# Antibody Fv variants against a Spirosoma YozE SAM-like domain-containing protein

Target, the YozE SAM-like domain-containing protein from Spirosoma, or possibly one domain of it: MRFIAVYNQLQTATGVGFDSLIDALDFLFWGYEDDDLTPQGIYDALTDESIPYDHAGKPVTGSSLDSIRSIAKAYLKTSYRFSGLIPPGNVD

Starting Fv, with heavy (HC) and light (LC) chains each numbered sequentially: VH: EVQLVQSGAEVKKPGASVKVSCKASGYLSPNAIIHWVRQAPGQGLEWIGGILPSIGMTKYRRKFQGRVTMTADTSTSTVYMELSSLRSEDTAVYYCTRKSDSDYQPGFLYWGQGTLVTVSS VL: DVQVTQSPSSLSASVGDRVTITCRSSQSSKYQFNIDLLSWYLHKPGKAPQLLIYGGSNRLSGVPDRFSGSGSGTDFTLTISSLQPEDFATYYCLQDLSDSTTFGQGTKVEIK

In silico complex, binder last:
Amino acid sequence: MRFIAVYNQLQTATGVGFDSLIDALDFLFWGYEDDDLTPQGIYDALTDESIPYDHAGKPVTGSSLDSIRSIAKAYLKTSYRFSGLIPPGNVD
Amino acid sequence: EVQLVQSGAEVKKPGASVKVSCKASGYLSPNAIIHWVRQAPGQGLEWIGGILPSIGMTKYRRKFQGRVTMTADTSTSTVYMELSSLRSEDTAVYYCTRKSDSDYQPGFLYWGQGTLVTVSS
Amino acid sequence: DVQVTQSPSSLSASVGDRVTITCRSSQSSKYQFNIDLLSWYLHKPGKAPQLLIYGGSNRLSGVPDRFSGSGSGTDFTLTISSLQPEDFATYYCLQDLSDSTTFGQGTKVEIK
């Protein structure tokens, strides 16, 4: 999983991993349009970069690059712990 | 080598429902949106909707809203599309498809073999 | 709703001919990071559609170099530089935005 979509749902910050950047963006778009989640952005685990989410050209309030990165890395640690795999070098 | 394998052809009467399956085999990323596209005889390709299997999030084209339901069974890597209140114009080949596993390749790279659904009186 | 119109609807051509198909959308294909979400497909009877071009101009690995895509925003072109016998098929463009996924009507390329 290279791209982690980071969002808030039911007052909980979480992530979901994707191999496709476009699928990650569609997930955030569909969820926000349907009032199911509030996007923060996407973390790229290959480059260690965070990208804030813009909805129709407008940034979503409350997102920060540090928050996106922190939540995504927490998600990756949990995902690898349950699988028994060693996390990527960008994940503490 | 992602492969999408669909259930076999179906013949239905008007007013019935059909449920088509699409099973992923080979390497599959934990989350990929699975889309459904159809082609009626003599017509072009038409997008129906999509599902993110791990969460069950769906999006449907407005034309199909209320008649289509997409579901997933992640334990078998299978998604389903059910179309209800069938009409003769729903006769078509139904495809499941998904985008590339690559970081920047938009577009539908992987396609199922298609499922012919025939609706006849 | 987004409208995506291909031109022509059909054409007759001979092996070796240069073929040009256009795709026009009522809405820009541009997405975040200046990506054009416009792709081209080949479709033959009895087979699934086959991706040729993504991102407006990027040829998928394994697709012959006689296929090329150009354009940006609302107007796109697929070109087949020298038509081969296996290229007689129906071609579709697809605009795949998060809020809209719309195929063109198709262009049937027939042998003259």

All structures and changes in binding described here were predicted by computation, and none was measured.

## 1. HC N31→K

HC N31, in CDR-H1, lay against target G17 and F18 and hydrogen-bonded to the G17 backbone. The lysine variant came out behind in the prediction, so the starting design remained the baseline. Lysine kept the packing and reached target M1, but lost the hydrogen bond. A short amide probably suited this target strand better than a long, charged side chain.

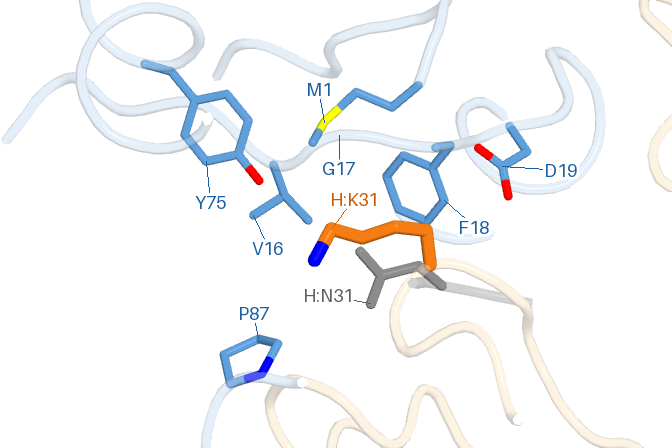
HC N31→K near target M1, G17 and F18, with the old side chain gray, the new one orange and target residues blue. Throughout, dashed lines are the polar contacts of just the one model drawn; the description keeps to bonds found in a majority of the models.

## 2. HC K59→D

In CDR-H2, HC K59 rested against target W30. With aspartate there, the design ranked far lower and was dropped. No reliable pose emerged, so the reason can only be inferred. Aspartate lacks the long aliphatic stem that lysine can lay against an indole ring, and it would bring negative charge toward a helical region already carrying target D23, D26 and D34.

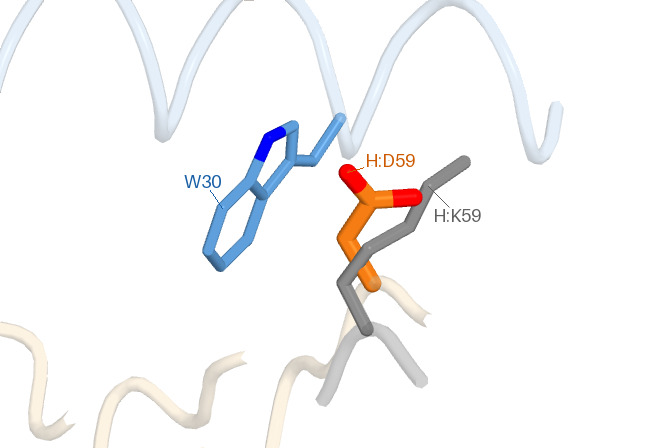
HC K59→D beside target W30.

## 3. HC S29→Y

HC S29 of CDR-H1 touched target D19, a loop residue. Tyrosine scored about level with the baseline and was not kept. The ring found no lasting partner, although HC D101 gained contact with target D19 and LC Y31 formed a hydrogen bond to target Y53. Either the serine contact mattered little or these gains offset its loss.

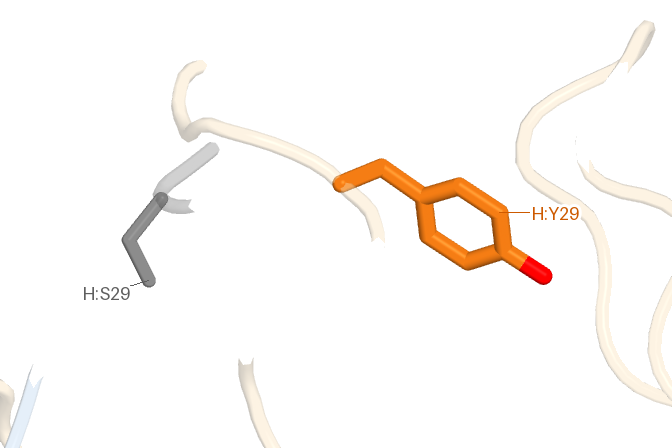
HC S29→Y, with the old binder laid onto the new pose and no target residue close enough to draw.

## 4. LC Q32→K

LC Q32, in CDR-L1, hydrogen-bonded to the backbone of target D54. Predicted binding was essentially unchanged by lysine, and the baseline stood. The new residue bonded to the backbone of target P52 and formed a salt bridge with D54, while LC L37 met target I22. Exchanging one polar arrangement for another was apparently an even trade.

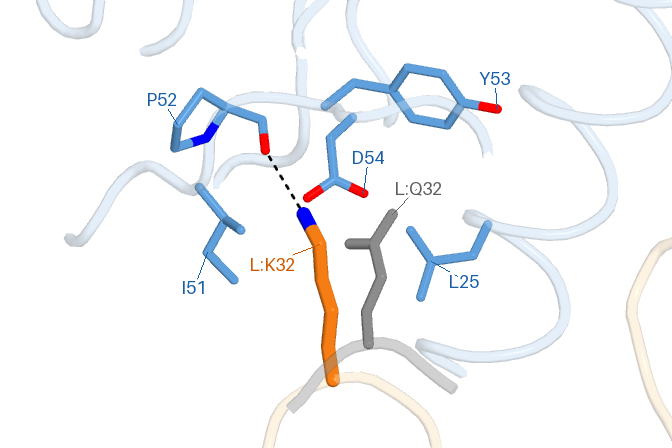
HC-independent view aside, LC Q32→K is shown with target P52, Y53 and D54.

## 5. HC K59→E/D103→W

These mutations replaced HC K59, which lay against target W30, and HC D103 of CDR-H3, which touched target R2 and F3 and formed a salt bridge with R2. The variant was predicted to bind far worse and was set aside. It could not be placed confidently on the target. An acid at HC 59 was the natural suspect after variant 2, but the bulky tryptophan may also have contributed.

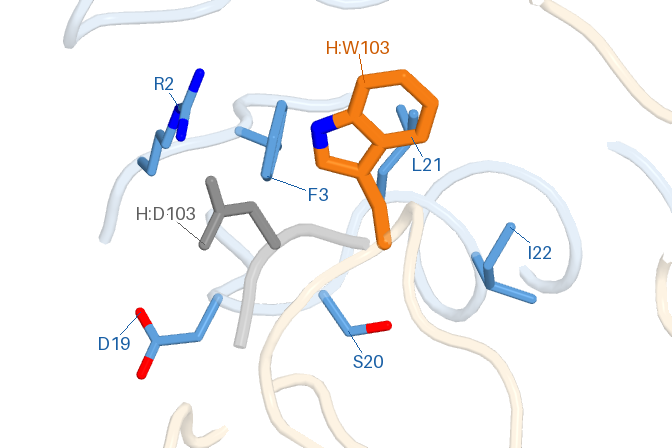
HC D103→W near target R2, F3 and D19, with the variant laid onto the earlier design's pose.

## 6. HC H35→W

HC H35, in CDR-H1, contacted target W30. Tryptophan ranked alongside the baseline, so histidine stayed. The larger ring kept that contact and extended to target D26, and LC Y31 gained a hydrogen bond to target Y53. There seemed to be room for more bulk here, but no clear reward for it.

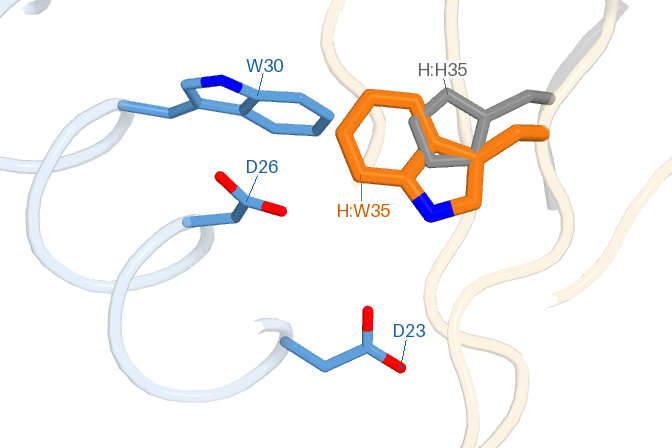
HC H35→W with target D23, D26 and W30.

## 7. HC I55→F

HC I55 of CDR-H2 sat on a hydrophobic patch formed by target V16 and F27. Phenylalanine came out ahead in the prediction, and this variant became the baseline. Its partners were the same, so their identity alone did not explain the gain. An aromatic ring may have covered the patch more fully than a branched side chain. HC I33 also gained contact with target D26, and LC L37 with target I22, suggesting a snugger overall fit.

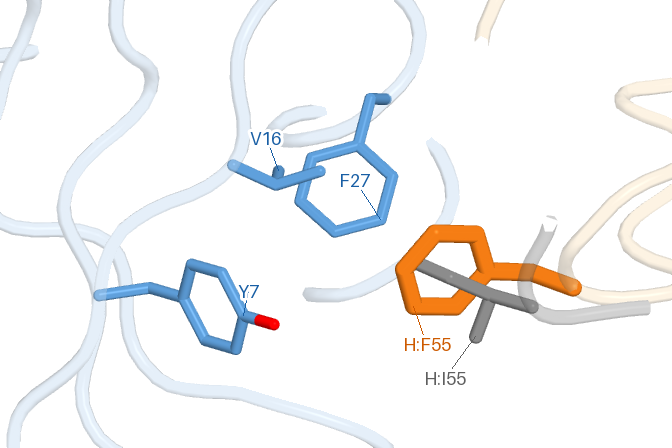
HC I55→F among target Y7, V16 and F27.

## 8. HC K99→R

In the baseline, HC K99 of CDR-H3 leaned on target I22, without the salt bridge to target D26 seen in the starting model. Arginine was predicted to bind better and was carried forward. It retained the I22 contact and formed salt bridges with target D23 and D26, about a helical turn apart. The broad guanidinium group probably spanned these carboxylates better than lysine's amine could. An unfavorable approach between LC D96 and target D26 also disappeared.

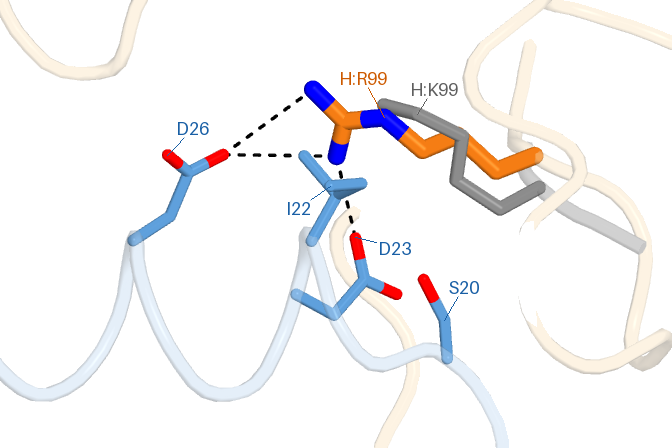
HC K99→R with target I22, D23 and D26.

## 9. HC L28→T

HC L28, in CDR-H1, had no persistent contact with the target. Threonine left the ranking about where it was and was not adopted. It also failed to engage the target, as would be expected for a position outside the main binding surface.

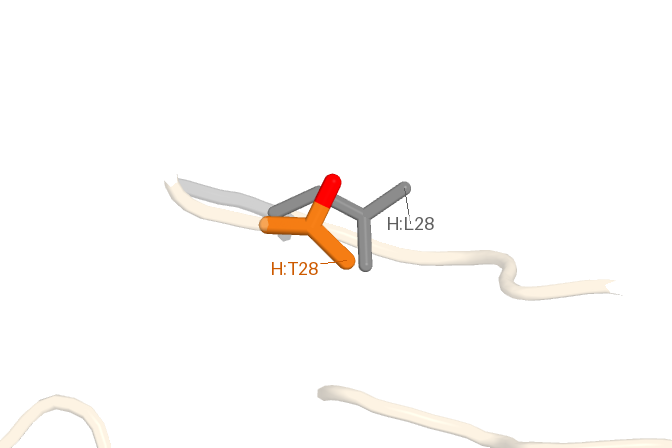
HC L28→T, with no target residue near enough to draw.

## 10. HC D103→G/LC Y31→N

HC D103 held target R2 through packing and a salt bridge, while LC Y31 of CDR-L1 lay against target L25. The double mutation scored above the baseline and replaced it. HC G103 made main-chain hydrogen bonds to the backbone of target D19 and L21, whereas LC N31 only grazed target I22 and L25.

Glycine may have let CDR-H3 settle close enough for backbone pairing, while removing a negative charge near an acidic surface. That could outweigh a lost salt bridge, but neither mutation was tested alone, so the credit belongs to the pair.

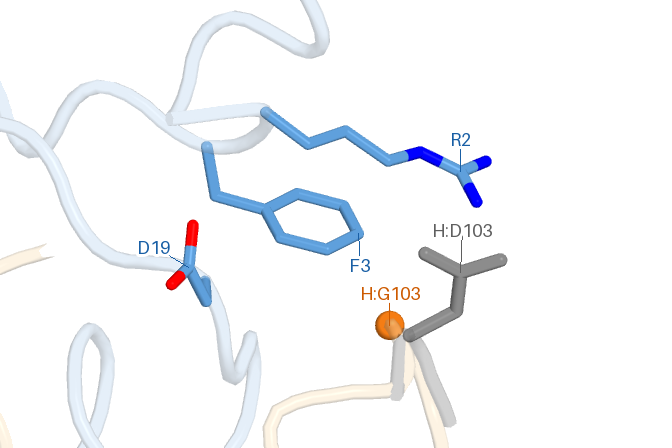
HC D103→G near target R2, F3 and D19.

## 11. HC N31→H

HC N31 still bonded to the backbone of target G17 and touched F18. Histidine made no appreciable difference to predicted binding, and asparagine was retained. The ring lay against target V16 and F18 without the hydrogen bond. That bond was therefore replaceable: histidine's packing may have compensated for it in a way that the flexible, charged lysine of variant 1 did not.

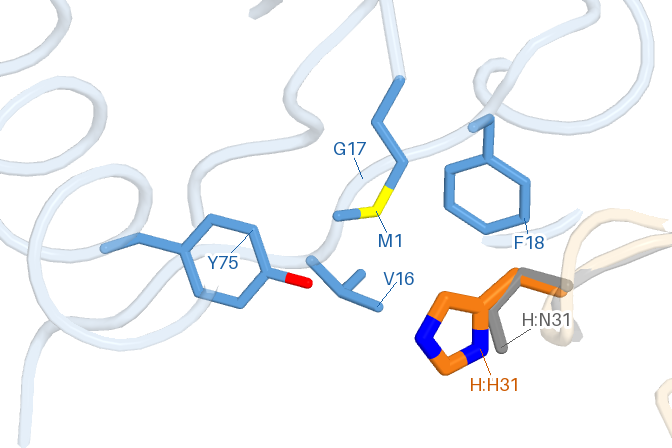
HC N31→H with target V16, G17 and F18.

## 12. HC L28→Y

In this baseline, HC L28 just brushed target D19. The tyrosine variant ranked about the same and was not taken further. Its ring made no stable target contact. With a small polar residue and a large aromatic one both neutral, this position appeared to contribute little.

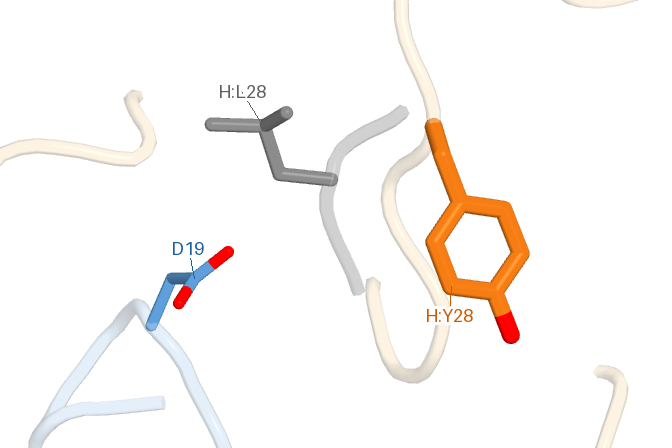
HC L28→Y near target D19.

## 13. LC F33→V

LC F33, in CDR-L1, covered a hydrophobic cluster of target L21, L25, I42 and I51. Valine came out roughly even in the prediction, leaving the baseline in place. It kept target L21 and I51, and neighboring LC Q32 picked up target L25. A smaller hydrophobic residue seemed sufficient, perhaps because its neighbor covered part of the vacated surface.

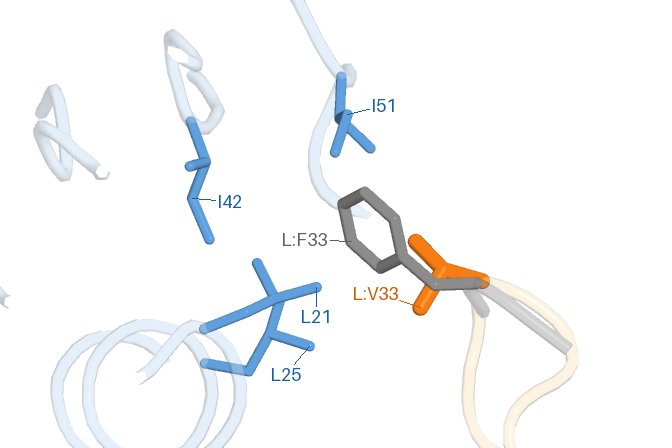
LC F33→V among target L21, L25, I42 and I51.

## 14. HC G50→T/K59→D

Both CDR-H2 positions faced target W30, with HC G50 making only glancing contact and HC K59 lying against it. The variant scored far below the baseline and was discarded. The prediction gave no dependable binding pose. HC K59→D had caused a large drop by itself in variant 2 and could account for this one, so any crowding from threonine remained unresolved.

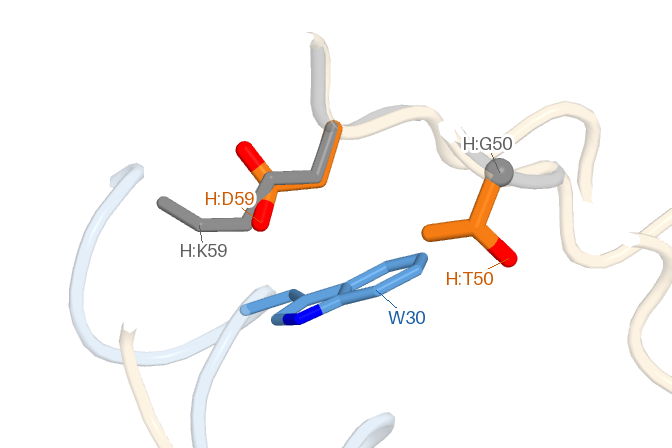
HC G50→T/K59→D beside target W30, with the variant laid onto the earlier design's pose.

## 15. LC N31→Y/S98→K

LC N31 lightly touched target I22 and L25. LC S98, in CDR-L3, sat against target D26 and F29, hydrogen-bonding to D26 and, through its own backbone, to target W30. Together the mutations ranked lower, and neither was kept.

The restored tyrosine lay against target I22 and L25, but lysine kept only the F29 contact. Elsewhere, HC M57 lost target G31, LC F33 lost target L25, and LC Q32 lost its bond to the target D54 backbone. Lysine may have been too long for the serine's site despite the nearby acid, although its effect could not be separated from the tyrosine's.

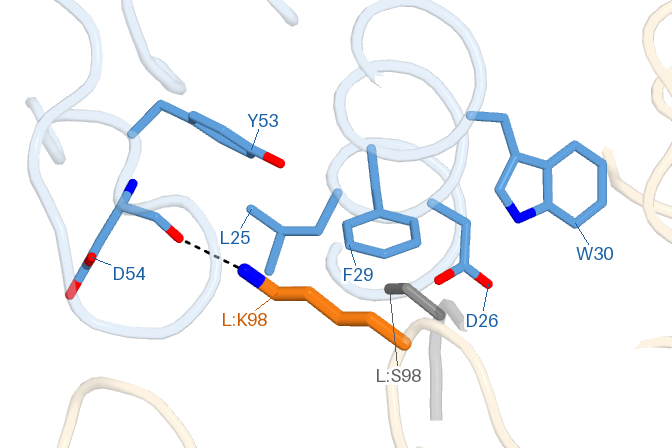
LC S98→K with target D26, F29 and W30.

## 16. LC I35→E/S98→G

LC I35 of CDR-L1 skimmed target L21 and I22, while LC S98 bonded to target D26 and W30 and touched F29. This pair was predicted to bind worse, so the baseline held. Glutamate found no steady partner, glycine made only faint contact with target D26 and W30, and LC D96 again approached the like-charged target D26. Loss of the serine's hydrogen bonds was a plausible cause shared with variant 15, but the added acid may have mattered too.

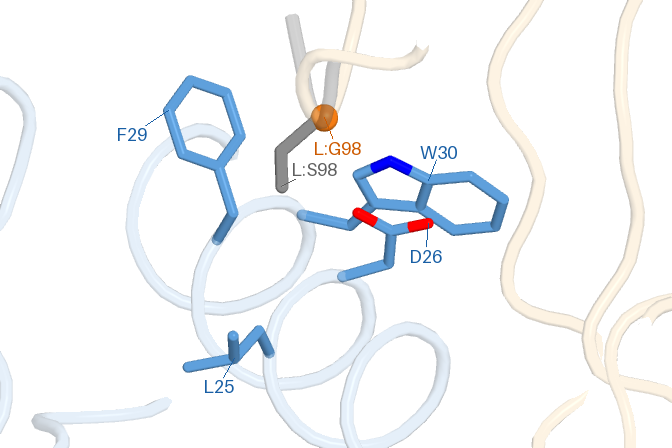
LC S98→G near target D26, F29 and W30.

## 17. HC S29→R

HC S29 rested against target D19. Arginine ranked on a par with the baseline and was not carried forward. It preserved the contact and added a salt bridge to D19. The cost of desolvating and ordering a flexible side chain may have cancelled that attraction.

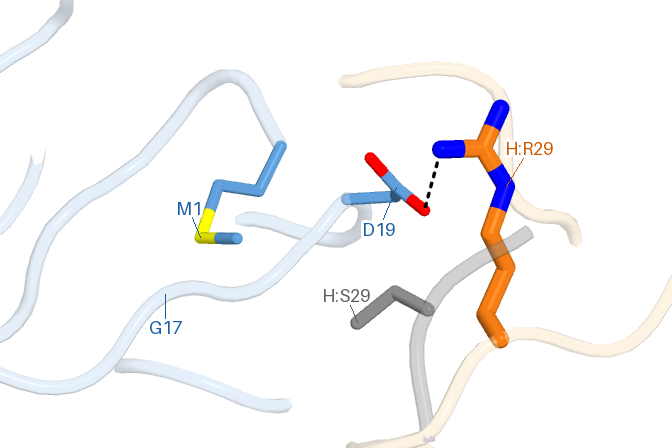
HC S29→R with target M1, G17 and D19.

## The highest-ranked design

The best design was variant 10, carrying HC I55→F/K99→R/D103→G and LC Y31→N. It was predicted to bind far better than the start, and its interface was modelled with confidence.

Its sequence: VH: EVQLVQSGAEVKKPGASVKVSCKASGYLSPNAIIHWVRQAPGQGLEWIGGILPSFGMTKYRRKFQGRVTMTADTSTSTVYMELSSLRSEDTAVYYCTRRSDSGYQPGFLYWGQGTLVTVSS VL: DVQVTQSPSSLSASVGDRVTITCRSSQSSKNQFNIDLLSWYLHKPGKAPQLLIYGGSNRLSGVPDRFSGSGSGTDFTLTISSLQPEDFATYYCLQDLSDSTTFGQGTKVEIK

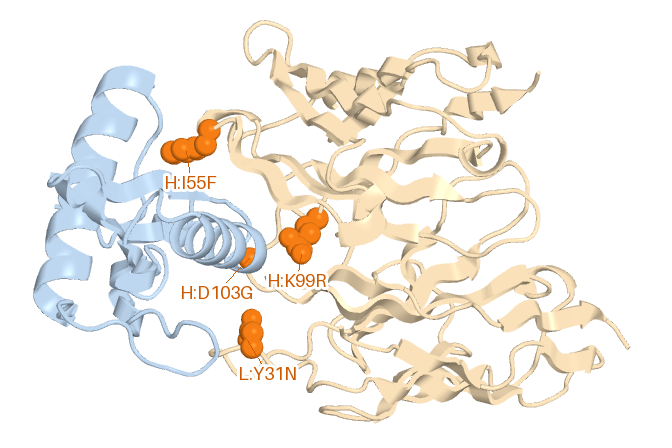
The whole final complex, with the target pale blue, the binder pale orange and the side chains that differ from the start as orange spheres.

## What this target wants from a binder

The predictions favored arginine at HC 99, facing target D23 and D26, and phenylalanine at HC 55, on target V16 and F27. They also favored glycine at HC 103 together with asparagine at LC 31, a combination that paired the CDR-H3 backbone with target D19 and L21. In the final model, HC I33, L52, M57 and Y104 supplied much of the surrounding packing, though none was varied.

The predictions supported keeping lysine at HC 59 against target W30, asparagine or histidine at HC 31, and a hydrophobic residue at LC 33, where valine served about as well as phenylalanine. Serine at LC 98 also appeared worth keeping for its hydrogen bonds, although that evidence came only from double mutations.

The clearest thing to avoid was an acid at HC 59, since every variant carrying one ranked far lower. Lysine at HC 31 was also disfavored, and the mutations at HC 28, 29 and 35 and LC 32 brought no clear gain. Although the target surface was acidic, a new salt bridge did not automatically improve predicted binding. Positive charge was favored where it could span neighboring carboxylates on the target helix.